# A helical minibinder against a Chromatiaceae tetratricopeptide repeat protein

The target, a tetratricopeptide repeat protein from Chromatiaceae, or possibly one domain of it: MPKAALAHLIKLGNRLSKRHGRQLARIASLAIAGALLSGCPADPMGPDNRMALIAFGRCDYQQAMQLTERVIEQEKDVYHVQRAWVLKAAILHDMGKTAAAEAIYPEIEAAWKAVRKSTLKTNRRERDIAIMIDIAHNERQSNGLPVDCDR

The starting binder, 73 residues long: MTEEERKEYEEFKSLLLKFIRNGPFSIPAFEEIEEILAALIEELKNDEGAEDLYEEFEDLYFRLQYRRFKQNQ

Backbone model:
């Protein structure tokens, strides 16, 4: 990315983040989040889900599922659990186990409601699942692996 | 939200996607973009006319954090 384009991104982003005049509150929140970044409350995935996503990107479906299910079964952080349910559906879809993936959609919806206090829309569920798959496919391409894991 | 404002958010989204796709970048660059995006998301959280943008920028924040995490592995 050219240096001028990066400067424009930063300038435009700063202008947009200040449109509604809440600059002081936002600055205070960012400073706190920045100081806690390595174990941060702003980390909705958590380390086990990220390791699962890495395994998923390496065609290691067994390890990816094992880590994902560990989050679902053992973690109390509702944000981590919500992301783990989405990731489980992504893994199942990418394995071609469509019926199994669809069978957990009610769990995805329940986990969303626990976090967001709202009803999960179909297009948001589809987008959240697709992003997990896209990340895994991009990782495979970057590491010279077949995108479909030779399935 | 005005049409002009929406166009500016769409431009920012396009530039952010280019940043994410065209790494690697320095850790300070990631941190600055993450701070800006977090502030932008918090601003949009309370804007009833911007739910679609709010959700899209949350997704991009997730991708950006993952991209930084992978670069530091």

The site had two main parts. The binder's first two helices met the target's N-terminal stretch, where Leu6, Leu9, Ile10, Leu12 and Leu16 offered a nonpolar surface. Its third helix lay along the target's Leu53, Ile54, Ile131 and Ile135, among charged residues such as Arg124, Asp134 and Glu139.

All structures and binding outcomes described here are computed predictions, not experimental measurements. Each candidate was made from the best design so far, called the baseline, and ranked against it.

## The end of the third helix

The first candidate had serine in place of the binder's Arg68 and ranked worse. The arginine had made no steady contact with the target, and the mutant could not be placed with confidence. Serine favors helices less than arginine does, so the cost may have arisen within the binder.

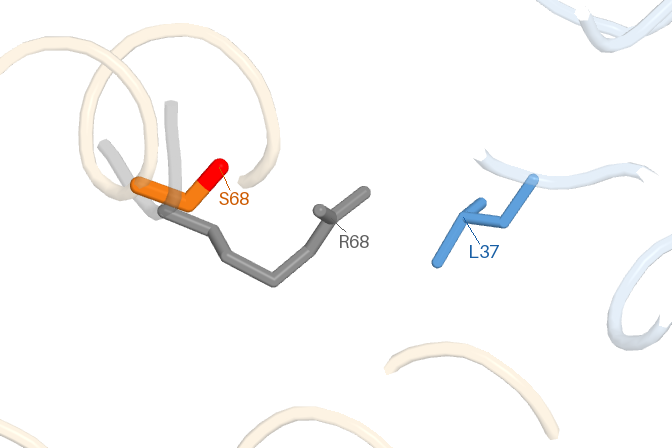
Serine (new, orange) in place of Arg68 (old, gray), laid onto the earlier design's pose, with the target's Leu37 in blue. In every panel, a dashed line is a polar contact in that particular model; the text follows the consensus of the predictions, so the two can differ.

With arginine in place of Lys70, the design ranked better and became the baseline. Both side chains lay against the target's Ile54, formed a salt bridge with its Glu139 and sat near the like charge of its Arg58. Elsewhere, the binder's Asn22 reached the target's Met1. Arginine's broad guanidinium group may have paired better with the glutamate, though the unchanged partners left the reason uncertain.

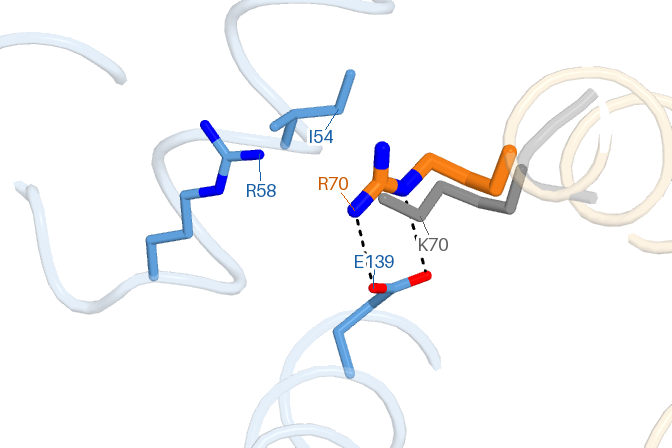
Arginine in place of Lys70, with the target's Ile54, Arg58 and Glu139.

## The first and second helices

Isoleucine in place of Phe19, together with tryptophan in place of Phe69, ranked about the same, and neither was kept. In the first helix, isoleucine retained the target's Met1 and Leu9 but exchanged Leu6 for Ala5. In the third, tryptophan met the target's Arg50 and Ile54, as phenylalanine had. Both mutations may have been neutral, or their effects may have cancelled.

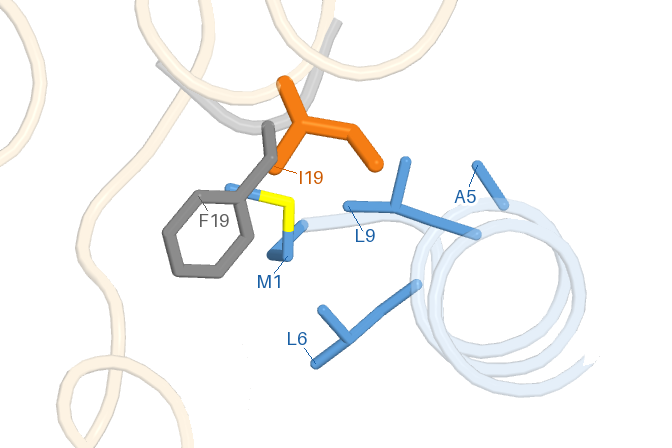
Isoleucine in place of Phe19, with the target's Met1, Ala5, Leu6 and Leu9.

A candidate with glutamate in place of both Phe12 and Leu15 ranked far worse. Phe12 had nestled among the target's Leu9, Leu12, Gly13 and Leu16, while Leu15 had rested on its His8 and Leu9. No reliable binding arrangement emerged for the mutant. Burying charge against leucines is costly and was the likely cause, but this pair alone could not show which mutation mattered more.

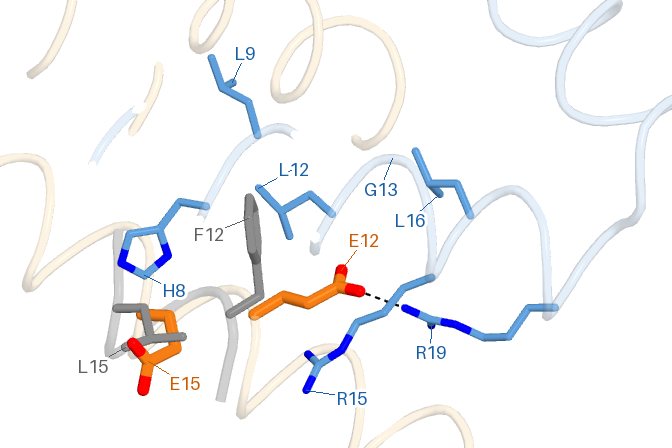
Glutamates in place of Phe12 and Leu15, with target residues including His8, Leu9, Leu12 and Leu16.

Aspartate in place of Glu35, in the second helix, ranked far worse and left the binder's placement uncertain. Glu35 had no stable partner on the target, so its contacts did not explain the result. Aspartate keeps the charge but is shorter and a poorer helix former, which might have unsettled the binder.

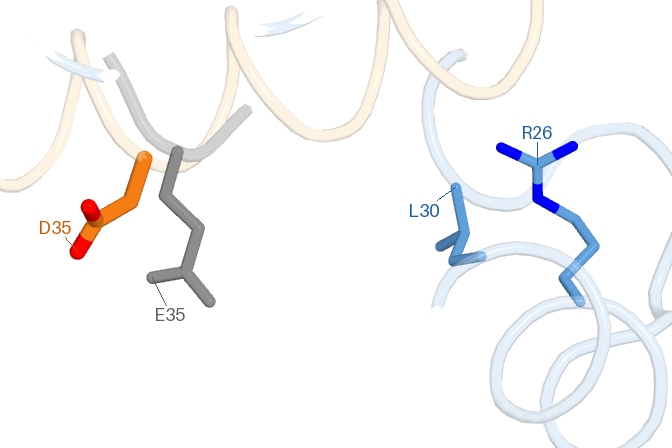
Aspartate in place of Glu35, with the target's Arg26 and Leu30.

## The face of the third helix

Tyrosine in place of Arg63 ranked better and was carried forward. The arginine had touched the target's Ile131 and Ile135 and formed a salt bridge with its Asp134. Tyrosine lay against the same residues, now with a hydrogen bond to Asp134. Its ring probably suited the isoleucines better, while its hydroxyl still gave the aspartate a partner.

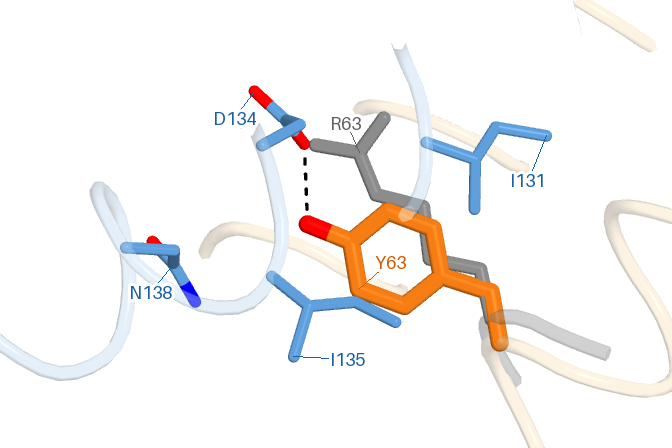
Tyrosine in place of Arg63, with the target's Ile131, Asp134, Ile135 and Asn138.

One helical turn along, tryptophan in place of Tyr66 ranked far better and joined the baseline. Tyrosine had covered the target's Leu53 and Ile135, and the larger indole ring kept these while extending to Arg50 and Ile54. Fuller coverage of this largely nonpolar patch was the likely source of the gain. Farther away, the binder's Glu55 switched its salt bridge from the target's Arg127 to Lys121.

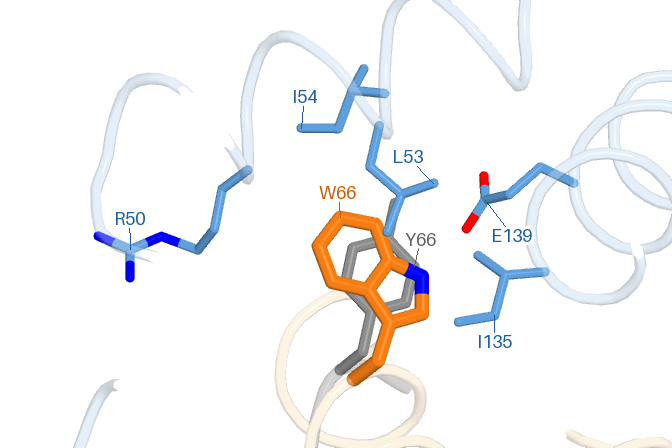
Tryptophan in place of Tyr66, with the target's Arg50, Leu53, Ile54, Ile135 and Glu139.

The candidate with lysine in place of Arg67 ranked worse, so arginine stayed. Arginine had only grazed the target's Asn138, whereas lysine formed a hydrogen bond with it. That apparent gain did not account for the outcome. The binder's first helix lost contacts with the target's Met1, His8 and Arg19, which may have outweighed it.

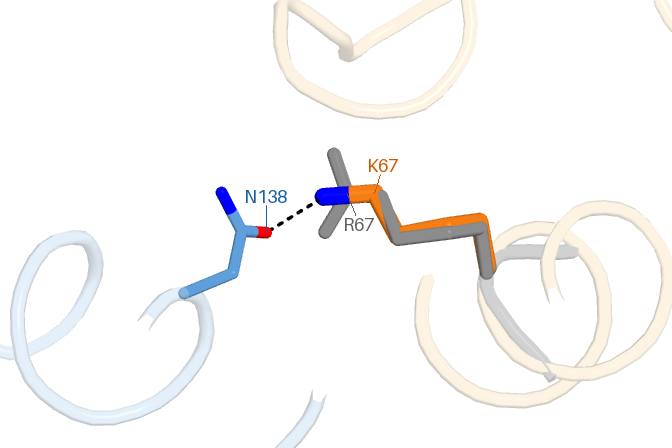
Lysine in place of Arg67, with the target's Asn138.

## Around the target's N-terminal stretch

Tryptophan in place of both Phe19 and Phe69 ranked better, and both mutations entered the baseline. Trp19 kept the target's Met1, Leu6 and Leu9, while Trp69 added Ile54 to an existing contact with Arg50. The binder's loop also settled onto the target, with Gly23 forming a backbone-to-backbone hydrogen bond to Met1, and Pro24 resting on Met1 and Leu6. Larger rings plausibly filled both sites better, but neither mutation was tested alone.

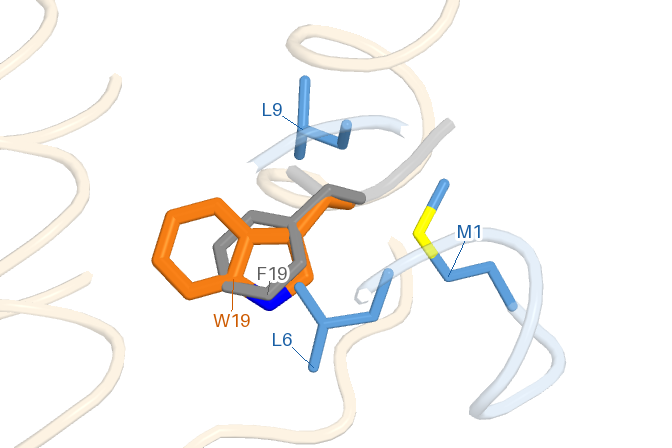
Tryptophan in place of Phe19, with the target's Met1, Leu6 and Leu9.

Tyrosine in place of Glu8 left the ranking essentially unchanged and was not adopted. The glutamate's salt bridges to the target's Arg15 and Arg19 gave way to a contact between the ring and its Leu12. Nonpolar contact seemed to compensate for the lost charge pairing.

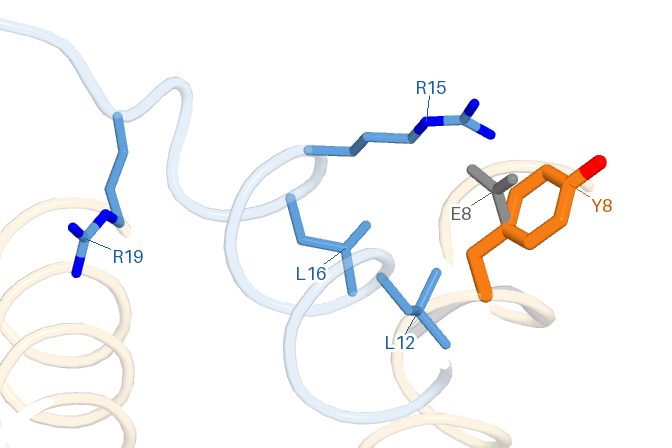
Tyrosine in place of Glu8, with the target's Leu12, Arg15, Leu16 and Arg19.

With tryptophan in place of Pro24, in the loop, the design ranked far worse. Proline had fitted against the target's Met1 and Leu6, whereas tryptophan met Met1 and Pro2, and the backbone hydrogen bond from the binder's Gly23 disappeared. New contacts between the first helix and the target's Arg127 and Ile131 suggested that the whole binder had shifted. The loop probably depended on proline's compact, rigid shape.

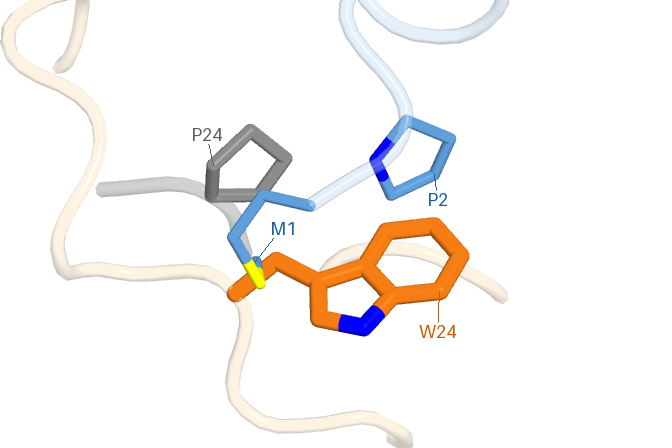
Tryptophan in place of Pro24, with the old binder laid onto the new pose and the target's Met1 and Pro2 drawn.

Arginine in place of Leu40, in the second helix, ranked level with the baseline and was set aside. Like leucine, it touched the target's Leu16, and it added hydrogen bonds to Ser17 and the backbone of Gly13. Meanwhile, the binder's Glu5 and Glu8 lost their salt bridges to the target's Arg19, perhaps offsetting any gain.

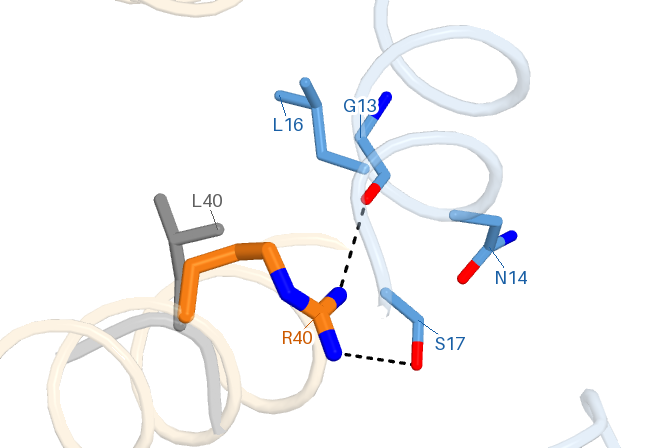
Arginine in place of Leu40, with the target's Gly13, Asn14, Leu16 and Ser17.

Back in the loop, isoleucine in place of Gly23 ranked far worse. Glycine's backbone hydrogen bond to the target's Met1 was lost, and isoleucine found no lasting contact of its own. The neighboring Pro24 also came away from the target's Met1 and Leu6. Glycine allows backbone angles that a branched residue resists, so the mutation probably distorted the turn.

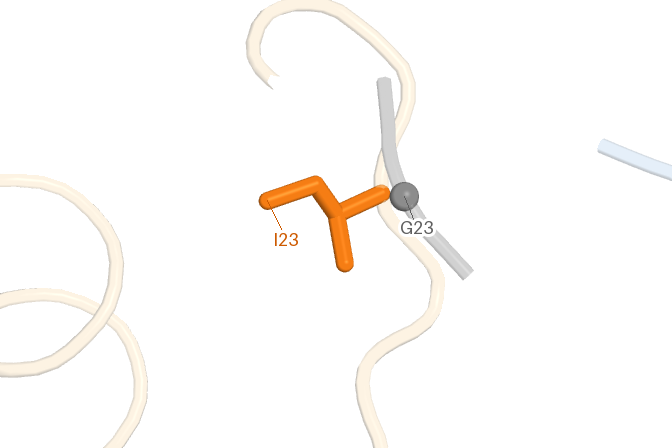
Isoleucine in place of Gly23, with no target residue close enough to be drawn.

Methionine in place of Leu15, combined with arginine in place of Tyr61, ranked worse. Methionine preserved leucine's contacts with the target's His8 and Leu9. In the third helix, arginine gave up tyrosine's contact with the target's Leu37, and the binder's Glu55 lost its hold on the target's Lys121 and Arg124. These losses pointed toward position 61, although the mutations were not separated.

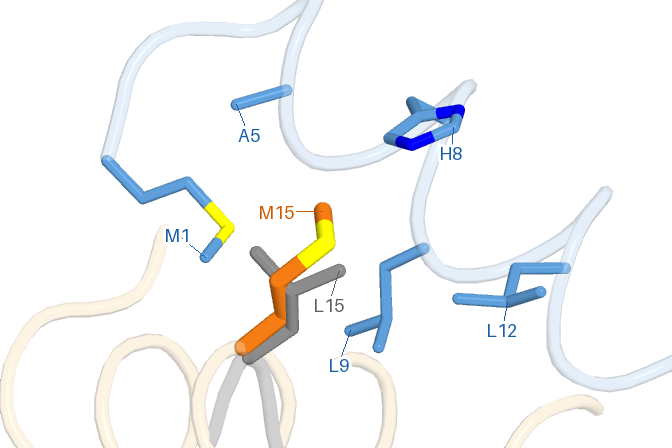
Methionine in place of Leu15, with the target's Met1, Ala5, His8, Leu9 and Leu12.

On its own, glutamate in place of Leu15 ranked about the same, and leucine was retained. Where leucine had rested on the target's His8 and Leu9, glutamate only brushed Met1 and Leu9, and the binder's Leu16 and Ile33 picked up contact with Leu9. The Gly23 hydrogen bond was lost without evident cost. This tolerance suggested that the earlier double glutamate had suffered mainly from the mutation of Phe12, though the baseline had changed since then.

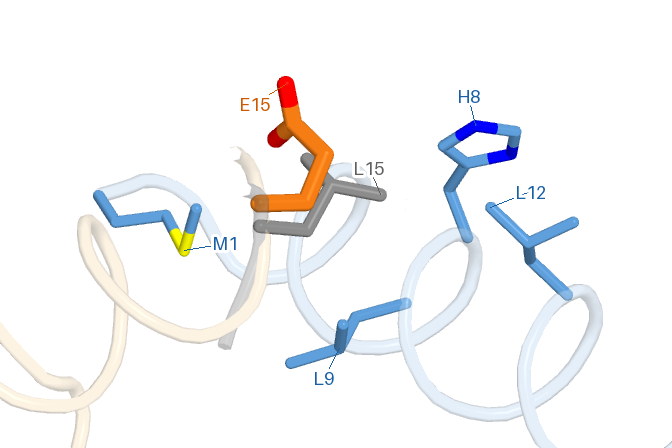
Glutamate in place of Leu15, with the target's Met1, His8, Leu9 and Leu12.

## The face of the second helix

Asparagine in place of Leu40 ranked neither better nor worse and was not kept. It maintained leucine's contact with the target's Leu16, reached Ser17 and added hydrogen bonding to the backbone there and at Gly13. As with arginine, new polar contacts brought no advantage, perhaps because they merely replaced bonds to water.

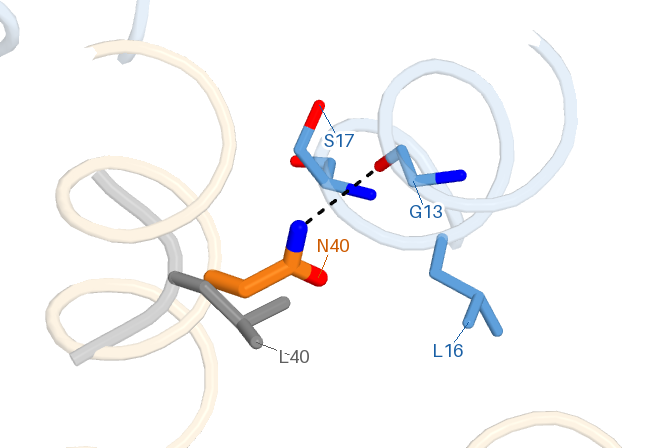
Asparagine in place of Leu40, with the target's Gly13, Leu16 and Ser17.

Leucine in place of Ile36 made no clear difference to the ranking, and the baseline stood. Both isomers lay against the target's Ile10, Gly13 and Asn14, so this surface appeared to accept either branching pattern.

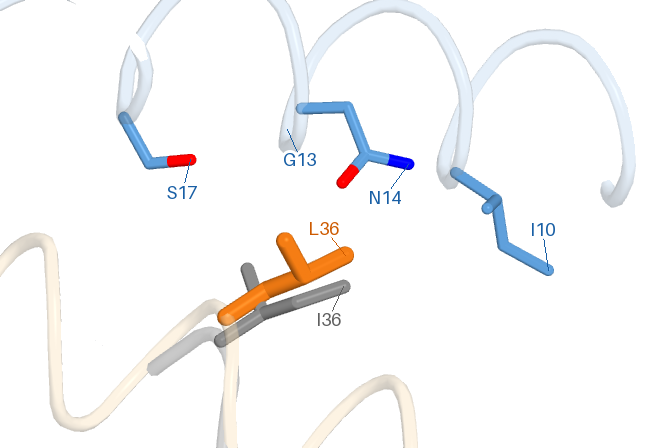
Leucine in place of Ile36, with the target's Ile10, Gly13, Asn14 and Ser17.

## What the target wants from a binder

The best design carried tryptophan in place of Phe19, Tyr66 and Phe69, tyrosine in place of Arg63, and arginine in place of Lys70. It ranked far better than the starting binder, and its interface was predicted with confidence.

Its sequence: MTEEERKEYEEFKSLLLKWIRNGPFSIPAFEEIEEILAALIEELKNDEGAEDLYEEFEDLYFYLQWRRWRQNQ

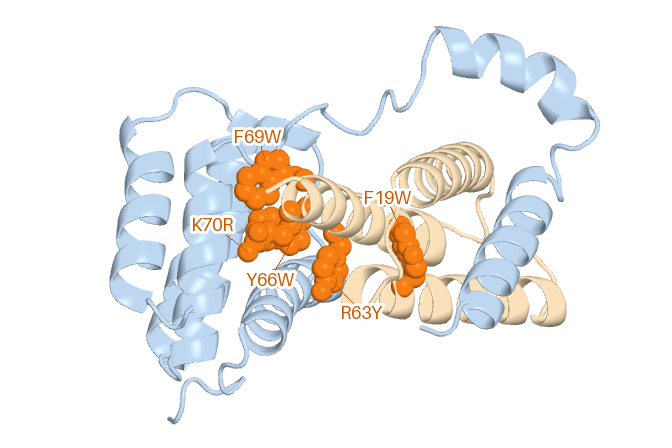
The whole final complex, with the target in pale blue, the binder in pale orange and the side chains that differ from the start as orange spheres.

The predictions favored aromatic side chains over both nonpolar parts of the site. On the binder's third helix, the clearest preference was for tryptophan at 66, by the target's Leu53 and Ile135. Tyrosine suited position 63, where the target presented isoleucines beside Asp134, and arginine suited position 70, opposite its Glu139. Tryptophans at 19 and 69 were favored as a pair. The binder's Phe12 appeared to anchor the first helix among the target's leucines, while Gly23 and Pro24 held the loop against the target's N-terminus.

Acidic binder residues, including Glu55, Glu58 and Asp59, complemented the target's lysine and arginines in the model, but their importance was not tested. Binder positions 8, 15, 36 and 40 each tolerated substitution without benefit.

The predictions argued against bulky replacements at 23 or 24 and, less directly, against acidic charge at 12 or the loss of Tyr61. They also favored keeping Glu35, Arg67 and Arg68, although these had little or no contact with the target when mutated. Added hydrogen bonds alone were a poor guide, and the most consistent predicted gains came from covering nonpolar surface with aromatic rings while leaving the loop intact.